Nanobody design against a DUF2247 family protein

The target is a DUF2247 family protein from Pseudomonas citronellolis.

Target sequence: MVLDGGFCFSEAPWLGWGDIAYGLEHGFLSPVGVVEYAVEGLSAESPVEEYELACMTGDDASDVRECVGRLAASSAQDIEEAKKSWIFLIFLWVFNNKNKYRDPLGVLRSCMRILIIQSLLLL

Starting nanobody, numbered sequentially along the chain: QVQLQESGGGSVQPGGSLTLSCAASGYTDDIKLMGWFRQAPGKENEGVAAIIVKNNVPTYADSVKGRFTISRDNAKDTVYLRMNSLKPEDTAIYYCASSTGYGFKPETFDYWGQGTQVTVSS

Every structure here, and every gain, loss or lack of change, is a computed estimate rather than a measurement.

1. Problem: What does histidine in place of the binder's Tyr102, in CDR3, do?

Solution: It is predicted to impair binding. Tyrosine packs against the target's Val48, Tyr51 and Glu52, whereas histidine only grazes Val48 and Glu52. The binder's Phe104 picks up Tyr51, but the smaller, more polar ring probably covers this helical patch less well.

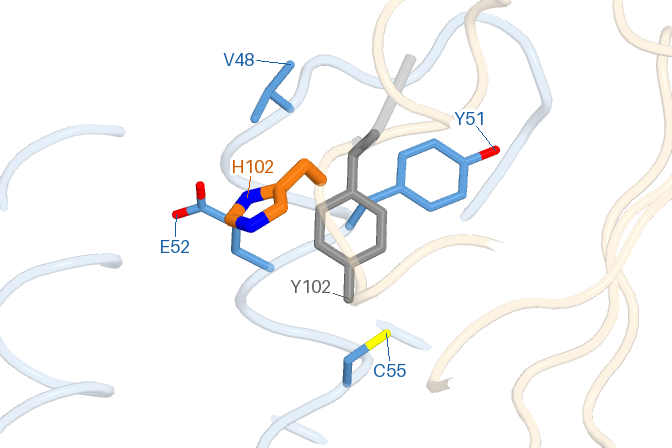
Histidine (orange) in place of Tyr102 (gray), with the target's Val48, Tyr51, Glu52 and Cys55 (blue). The close-ups each come from a single predicted structure, whose polar contacts are dashed; the discussion ignores those that don't recur across predictions.

2. Problem: How does the binder fare with glycine in place of Leu33 (CDR1) and methionine in place of Thr59 (CDR2)?

Solution: It ranks far lower. Leu33 normally rests on the target's Tyr51, while Thr59 packs against Leu42, Ser43 and Tyr51 and hydrogen-bonds to the backbone of Ser43 and Ala44. The variant cannot be placed reliably, and either mutation could be responsible.

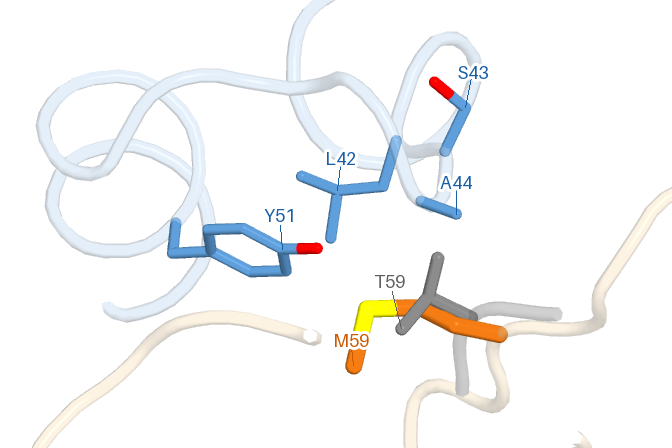
Methionine in place of Thr59, with the target's Leu42, Ser43, Ala44 and Tyr51.

3. Problem: What follows from asparagine in place of the binder's Leu33?

Solution: The modelled interaction gets weaker. Asparagine makes no consistent contact, probably because a polar amide is a poor substitute for leucine against the target's Tyr51 ring. The binder's Thr59 also loses its hydrogen bond to Ser43, although Tyr102 gains packing on Cys55.

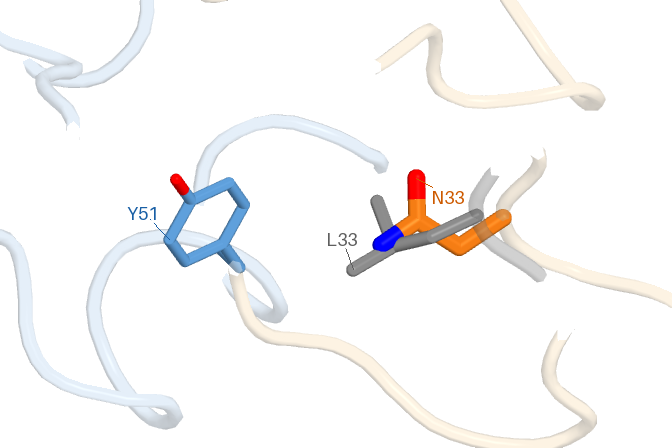
Asparagine in place of Leu33, with the target's Tyr51.

4. Problem: How does alanine in place of the binder's Leu33 compare?

Solution: Predicted binding is greatly impaired, and no dependable pose emerges. Alanine is nonpolar, but its methyl group is presumably too short to reach the target's Tyr51 as leucine does.

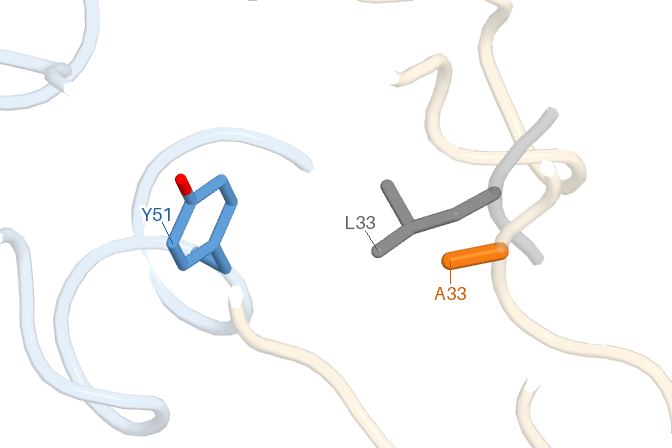
Alanine in place of Leu33, with the target's Tyr51.

5. Problem: What is the effect of tryptophan in place of the binder's Thr59?

Solution: The variant ranks much lower and has no clear docking position. Threonine sits close against the target's loop from Leu42 to Ala44, where there may be no room for a bulky indole.

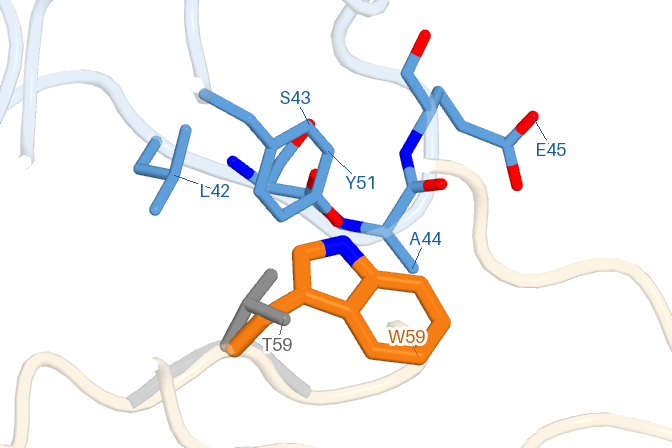
Tryptophan in place of Thr59, overlaid on the earlier pose, with the target's Leu42, Ser43, Ala44, Glu45 and Tyr51.

6. Problem: What happens with asparagine in place of Gly103 and threonine in place of Phe104, both in the binder's CDR3?

Solution: The modelled interaction weakens sharply. Gly103 only brushes the target's Val48 and Tyr51, while Phe104 packs against Ala44. The variant's placement is uncertain; losing the aromatic ring may matter, but the mutations cannot be separated.

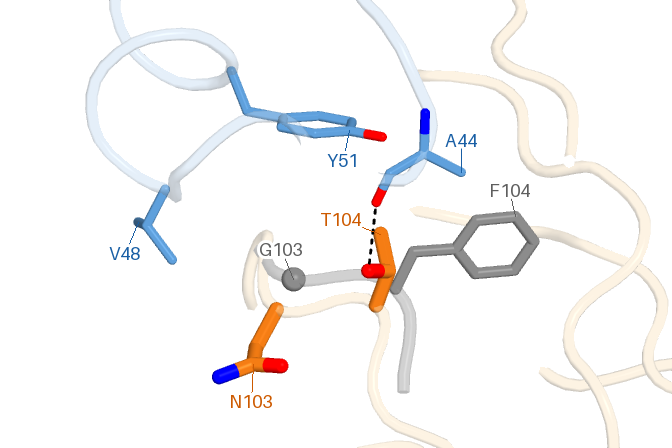
Asparagine in place of Gly103 and threonine in place of Phe104, with the target's Ala44, Val48 and Tyr51.

7. Problem: How does the binder respond to lysine in place of Val57 (CDR2) and tyrosine in place of Phe104?

Solution: It ranks far lower, with no trustworthy pose. The original residues make nonpolar contacts, Val57 with the target's Val39 and Phe104 with Ala44. A charge or a hydroxyl could be costly to bury there, though neither is tested alone.

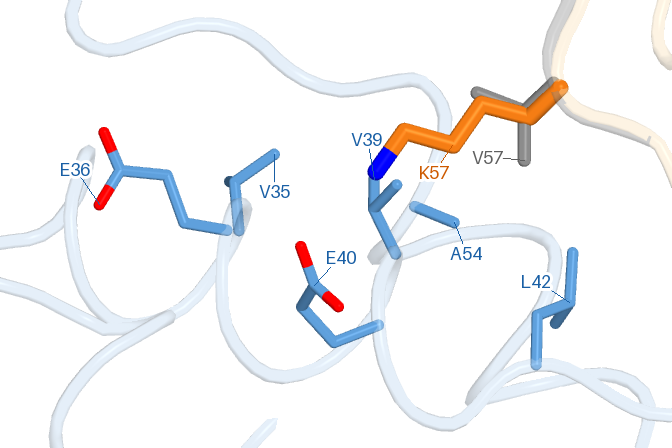
Lysine in place of Val57, overlaid on the earlier pose, with target residues including Glu36, Val39, Glu40 and Leu42.

8. Problem: What does alanine in place of the binder's Gly103 do?

Solution: It is predicted to improve binding, and this variant becomes the best design so far. Alanine itself makes only light contact with the target's Val48. Elsewhere, the binder's framework Tyr60 gains a backbone-to-backbone hydrogen bond with Ala44, and Tyr102 packs against Cys55. Replacing flexible glycine may steady CDR3.

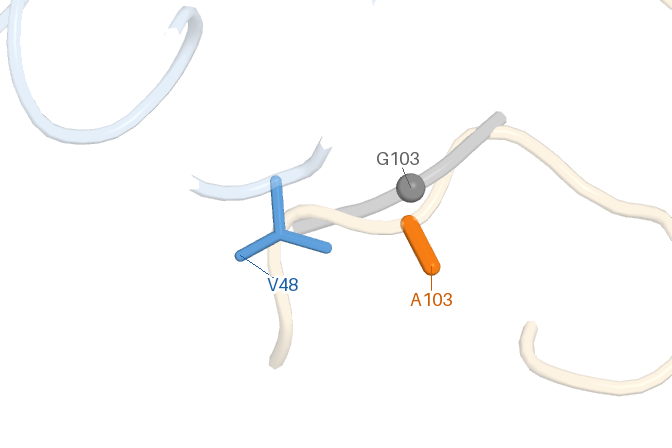
Alanine in place of Gly103, with the target's Val48.

9. Problem: With Ala103 retained, what comes of isoleucine in place of the binder's Asn55, in CDR2?

Solution: Predicted binding suffers greatly, and the pose becomes unreliable. Asparagine hydrogen-bonds to the backbone of the target's Ala54, probably an important link that a hydrocarbon side chain cannot supply.

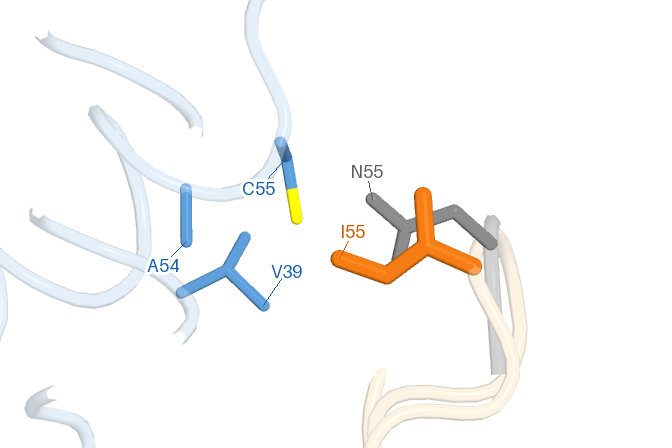
Isoleucine in place of Asn55, with the target's Val39, Ala54 and Cys55.

10. Problem: How does valine in place of the binder's Leu33 fare?

Solution: It ranks far below the best design so far and yields no convincing pose. Valine is hydrophobic but shorter than leucine, so it may fall short of the target's Tyr51.

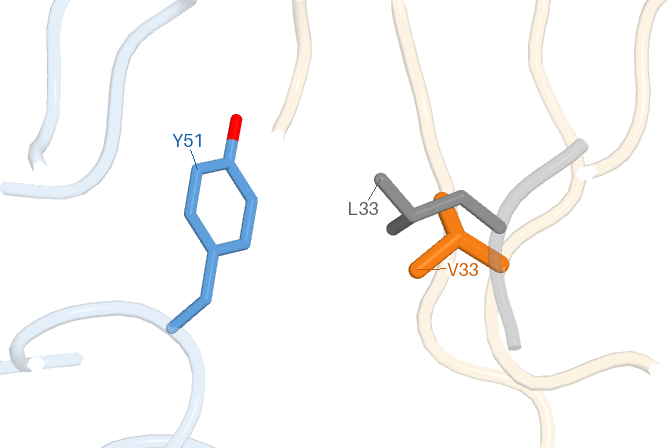
Valine in place of Leu33, with the target's Tyr51.

11. Problem: What is the result of glycine in place of the binder's Phe104?

Solution: The modelled interaction gets much weaker. Packing on the target's Ala44 gives way to glancing contact with Ala44 and Tyr51. The binder's Thr59 and Tyr60 both lose hydrogen bonds to Ala44, and Thr59 leaves Tyr51, suggesting that the phenyl ring supports neighboring contacts.

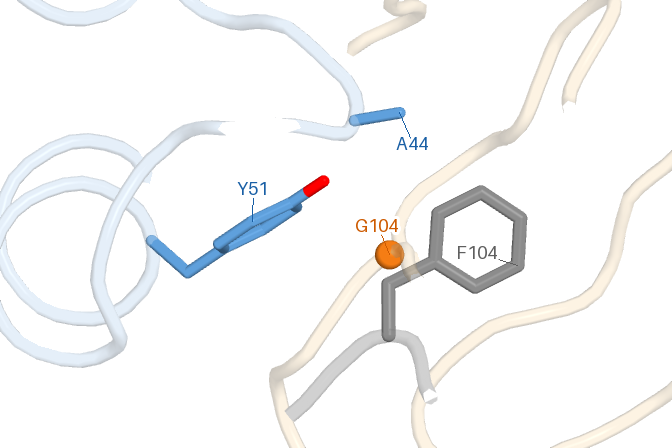
Glycine in place of Phe104, with the target's Ala44 and Tyr51.

12. Problem: What does isoleucine in place of the binder's Leu33 do?

Solution: It is predicted to impair binding severely, although it still packs against the target's Tyr51. The binder's Tyr60 loses its hydrogen bond to Ala44, while Thr59 gains one to Leu42 and Asp62 moves away from the like-charged Glu45. These mixed changes hardly explain so large a drop; leucine's particular branching may matter.

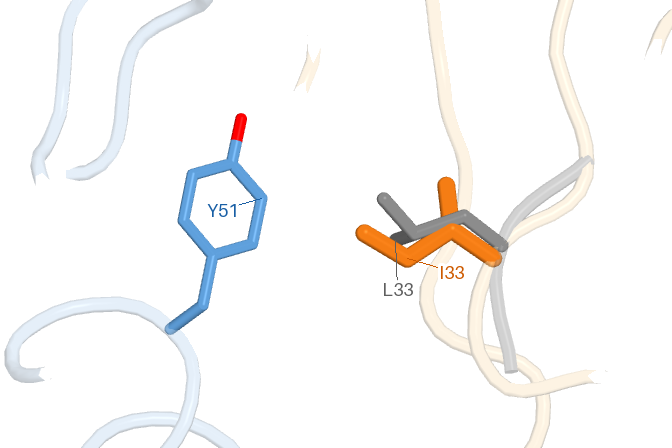
Isoleucine in place of Leu33, with the target's Tyr51.

13. Problem: How does the design change with isoleucine in place of the binder's Pro58, in CDR2?

Solution: It ranks lower. Proline only skims the target's Leu42, and isoleucine has no lasting contact. The binder's Ile52 and Tyr102 lose Cys55, and Tyr60 loses its bond to Ala44, while Asn55 gains packing on Cys55 and Thr59 a hydrogen bond to Leu42. This reshuffling suggests that proline holds CDR2 in shape.

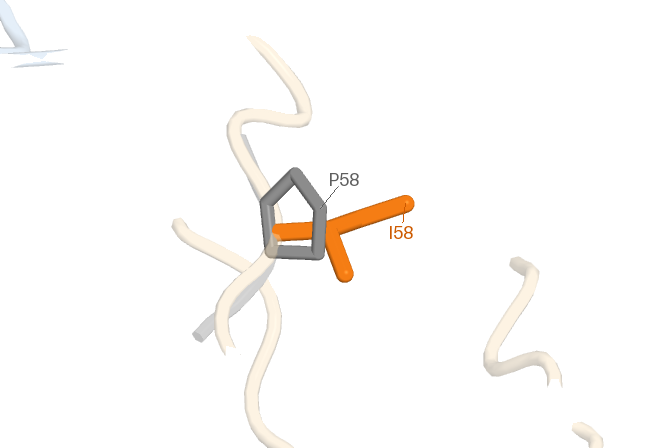
Isoleucine in place of Pro58, with no target residue near enough to draw.

14. Problem: What follows from alanine in place of the binder's Ile52 (CDR2) and phenylalanine in place of Tyr102?

Solution: The modelled interaction is much weaker. Phenylalanine keeps tyrosine's contacts with the target's Tyr51, Glu52 and Cys55, but alanine retains only Cys55, giving up Tyr51. The binder's Thr59 loses its hold on Leu42, Ser43 and Ala44. New contacts, including a salt bridge from the binder's Lys54 to the target's Asp60, do not compensate. Shortening Ile52 is a plausible cause, but is not isolated.

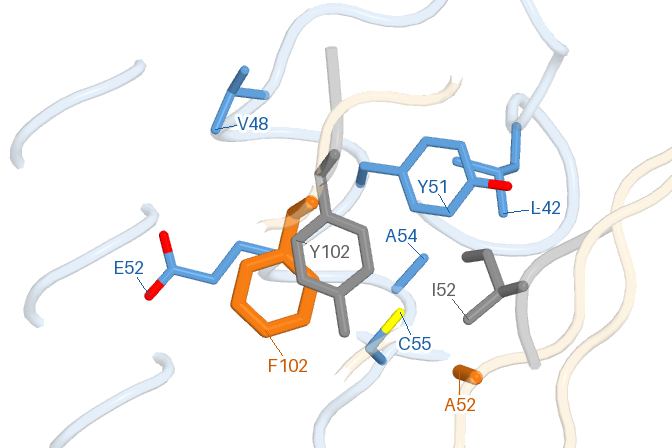
Alanine in place of Ile52 and phenylalanine in place of Tyr102, with target residues including Tyr51, Glu52 and Cys55.

15. Problem: What is the effect of leucine in place of the binder's Tyr102?

Solution: The modelled interaction gets stronger, making this the best design so far. Leucine keeps the packing on the target's Tyr51, Glu52 and Cys55. The binder's Phe104 now reaches Tyr51, and Thr59 adds a hydrogen bond to the Leu42 backbone. A compact, nonpolar side chain may let the surfaces settle together better.

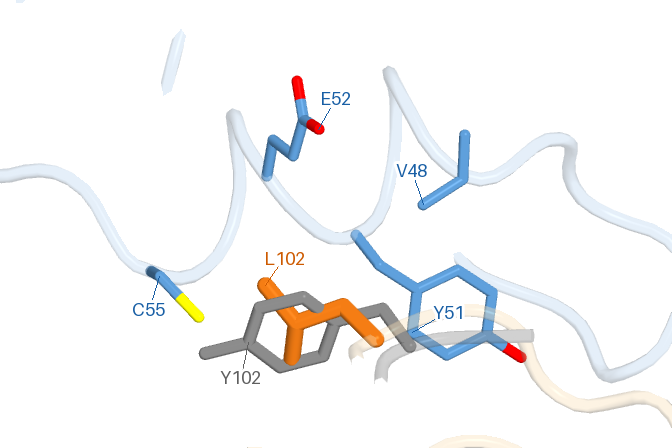
Leucine in place of Tyr102, with the target's Val48, Tyr51, Glu52 and Cys55.

16. Problem: How does the binder fare with glutamate in place of the new Leu102 and methionine in place of Ala103?

Solution: It ranks much lower and cannot be positioned with confidence. Leu102 packs against the target's Tyr51, Glu52 and Cys55, and Ala103 against Val48. Glutamate might be repelled by Glu52, or methionine might crowd Val48; the pair leaves this unresolved.

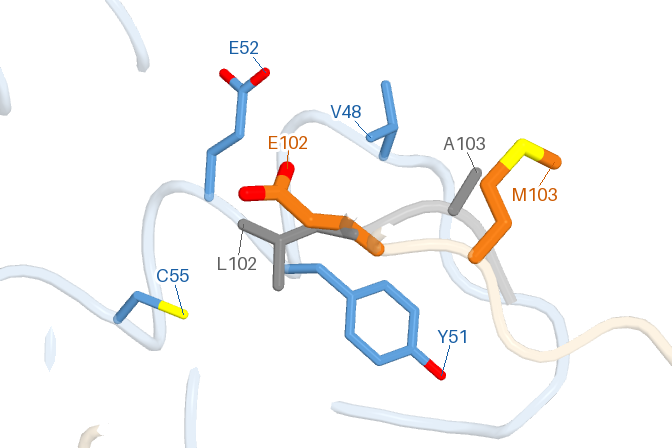
Glutamate in place of Leu102 and methionine in place of Ala103, with the target's Val48, Tyr51, Glu52 and Cys55.

17. Problem: What does histidine in place of the binder's Thr59 do?

Solution: Predicted binding is badly impaired, with no settled pose. Threonine hydrogen-bonds to the target's backbone at Leu42, Ser43 and Ala44. Histidine can form hydrogen bonds too, so, as with tryptophan, bulk is the likelier problem.

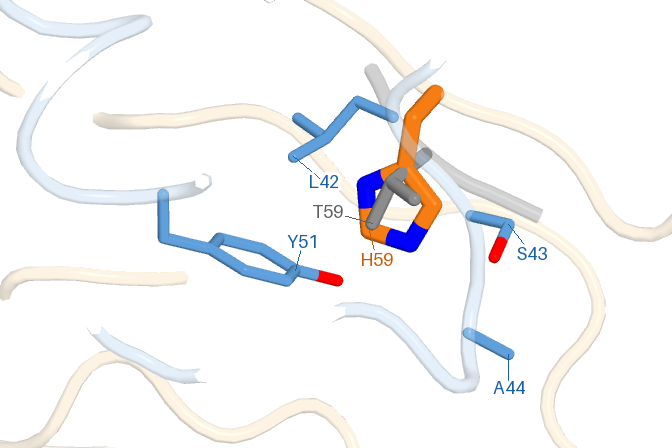
Histidine in place of Thr59, with the target's Leu42, Ser43, Ala44 and Tyr51.

18. Problem: What happens with glycine in place of the binder's Thr59 and aspartate in place of Ala103?

Solution: The variant ranks higher, and both mutations are kept. Glycine gives up threonine's hydrogen bonds and packing, only brushing the target's Leu42, Ser43 and Ala44. Aspartate packs against Val48 as alanine does. The binder's Ala50 gains contact with Tyr51, and Ile52 with Ala54. Removing a side chain may allow a closer approach, but neither mutation can be credited alone.

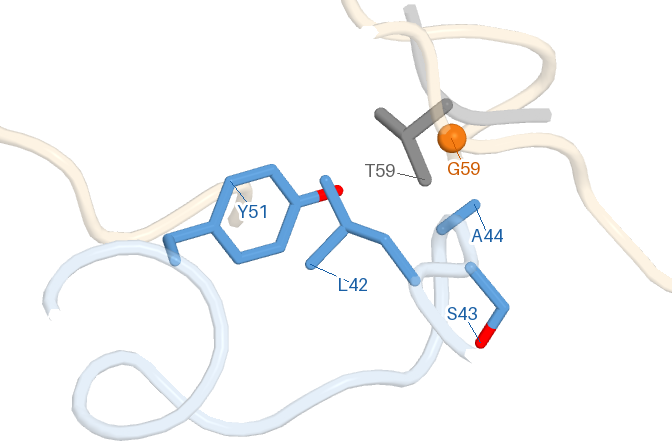
Glycine in place of Thr59, with the target's Leu42, Ser43, Ala44 and Tyr51.

The best design overall carries Gly59, Leu102 and Asp103. It ranks far above the starting nanobody, and its interface is predicted with confidence.

Final sequence: QVQLQESGGGSVQPGGSLTLSCAASGYTDDIKLMGWFRQAPGKENEGVAAIIVKNNVPGYADSVKGRFTISRDNAKDTVYLRMNSLKPEDTAIYYCASSTGLDFKPETFDYWGQGTQVTVSS

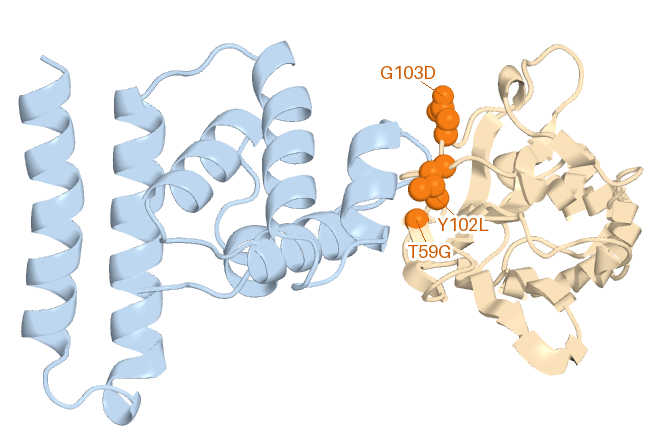
The final complex, with the target pale blue, the binder pale orange and side chains that differ from the start as orange spheres.

The predictions favor a nonpolar cluster around the target's Tyr51, formed by the binder's Leu33, Ala50, Ile52, Leu102 and Phe104. Position 33 appears to need leucine specifically, since even isoleucine ranks far lower. At 102, leucine is preferred to tyrosine, and tyrosine to histidine. Phe104 also covers the target's Ala44, while Val57 meets Val39. Beside Val48, position 103 does better with alanine than glycine, and accepts aspartate when paired with Gly59.

Around this cluster, the favored design hydrogen-bonds to the target's backbone: the binder's Lys54 to Cys55, Asn55 to Ala54, and Tyr60 to Ala44. Position 59 seems to need a small residue more than it needs threonine's hydrogen bonds. The predictions argue against bulky rings at 59, stripping the ring from Phe104, and putting isoleucine in place of either Asn55 or Pro58.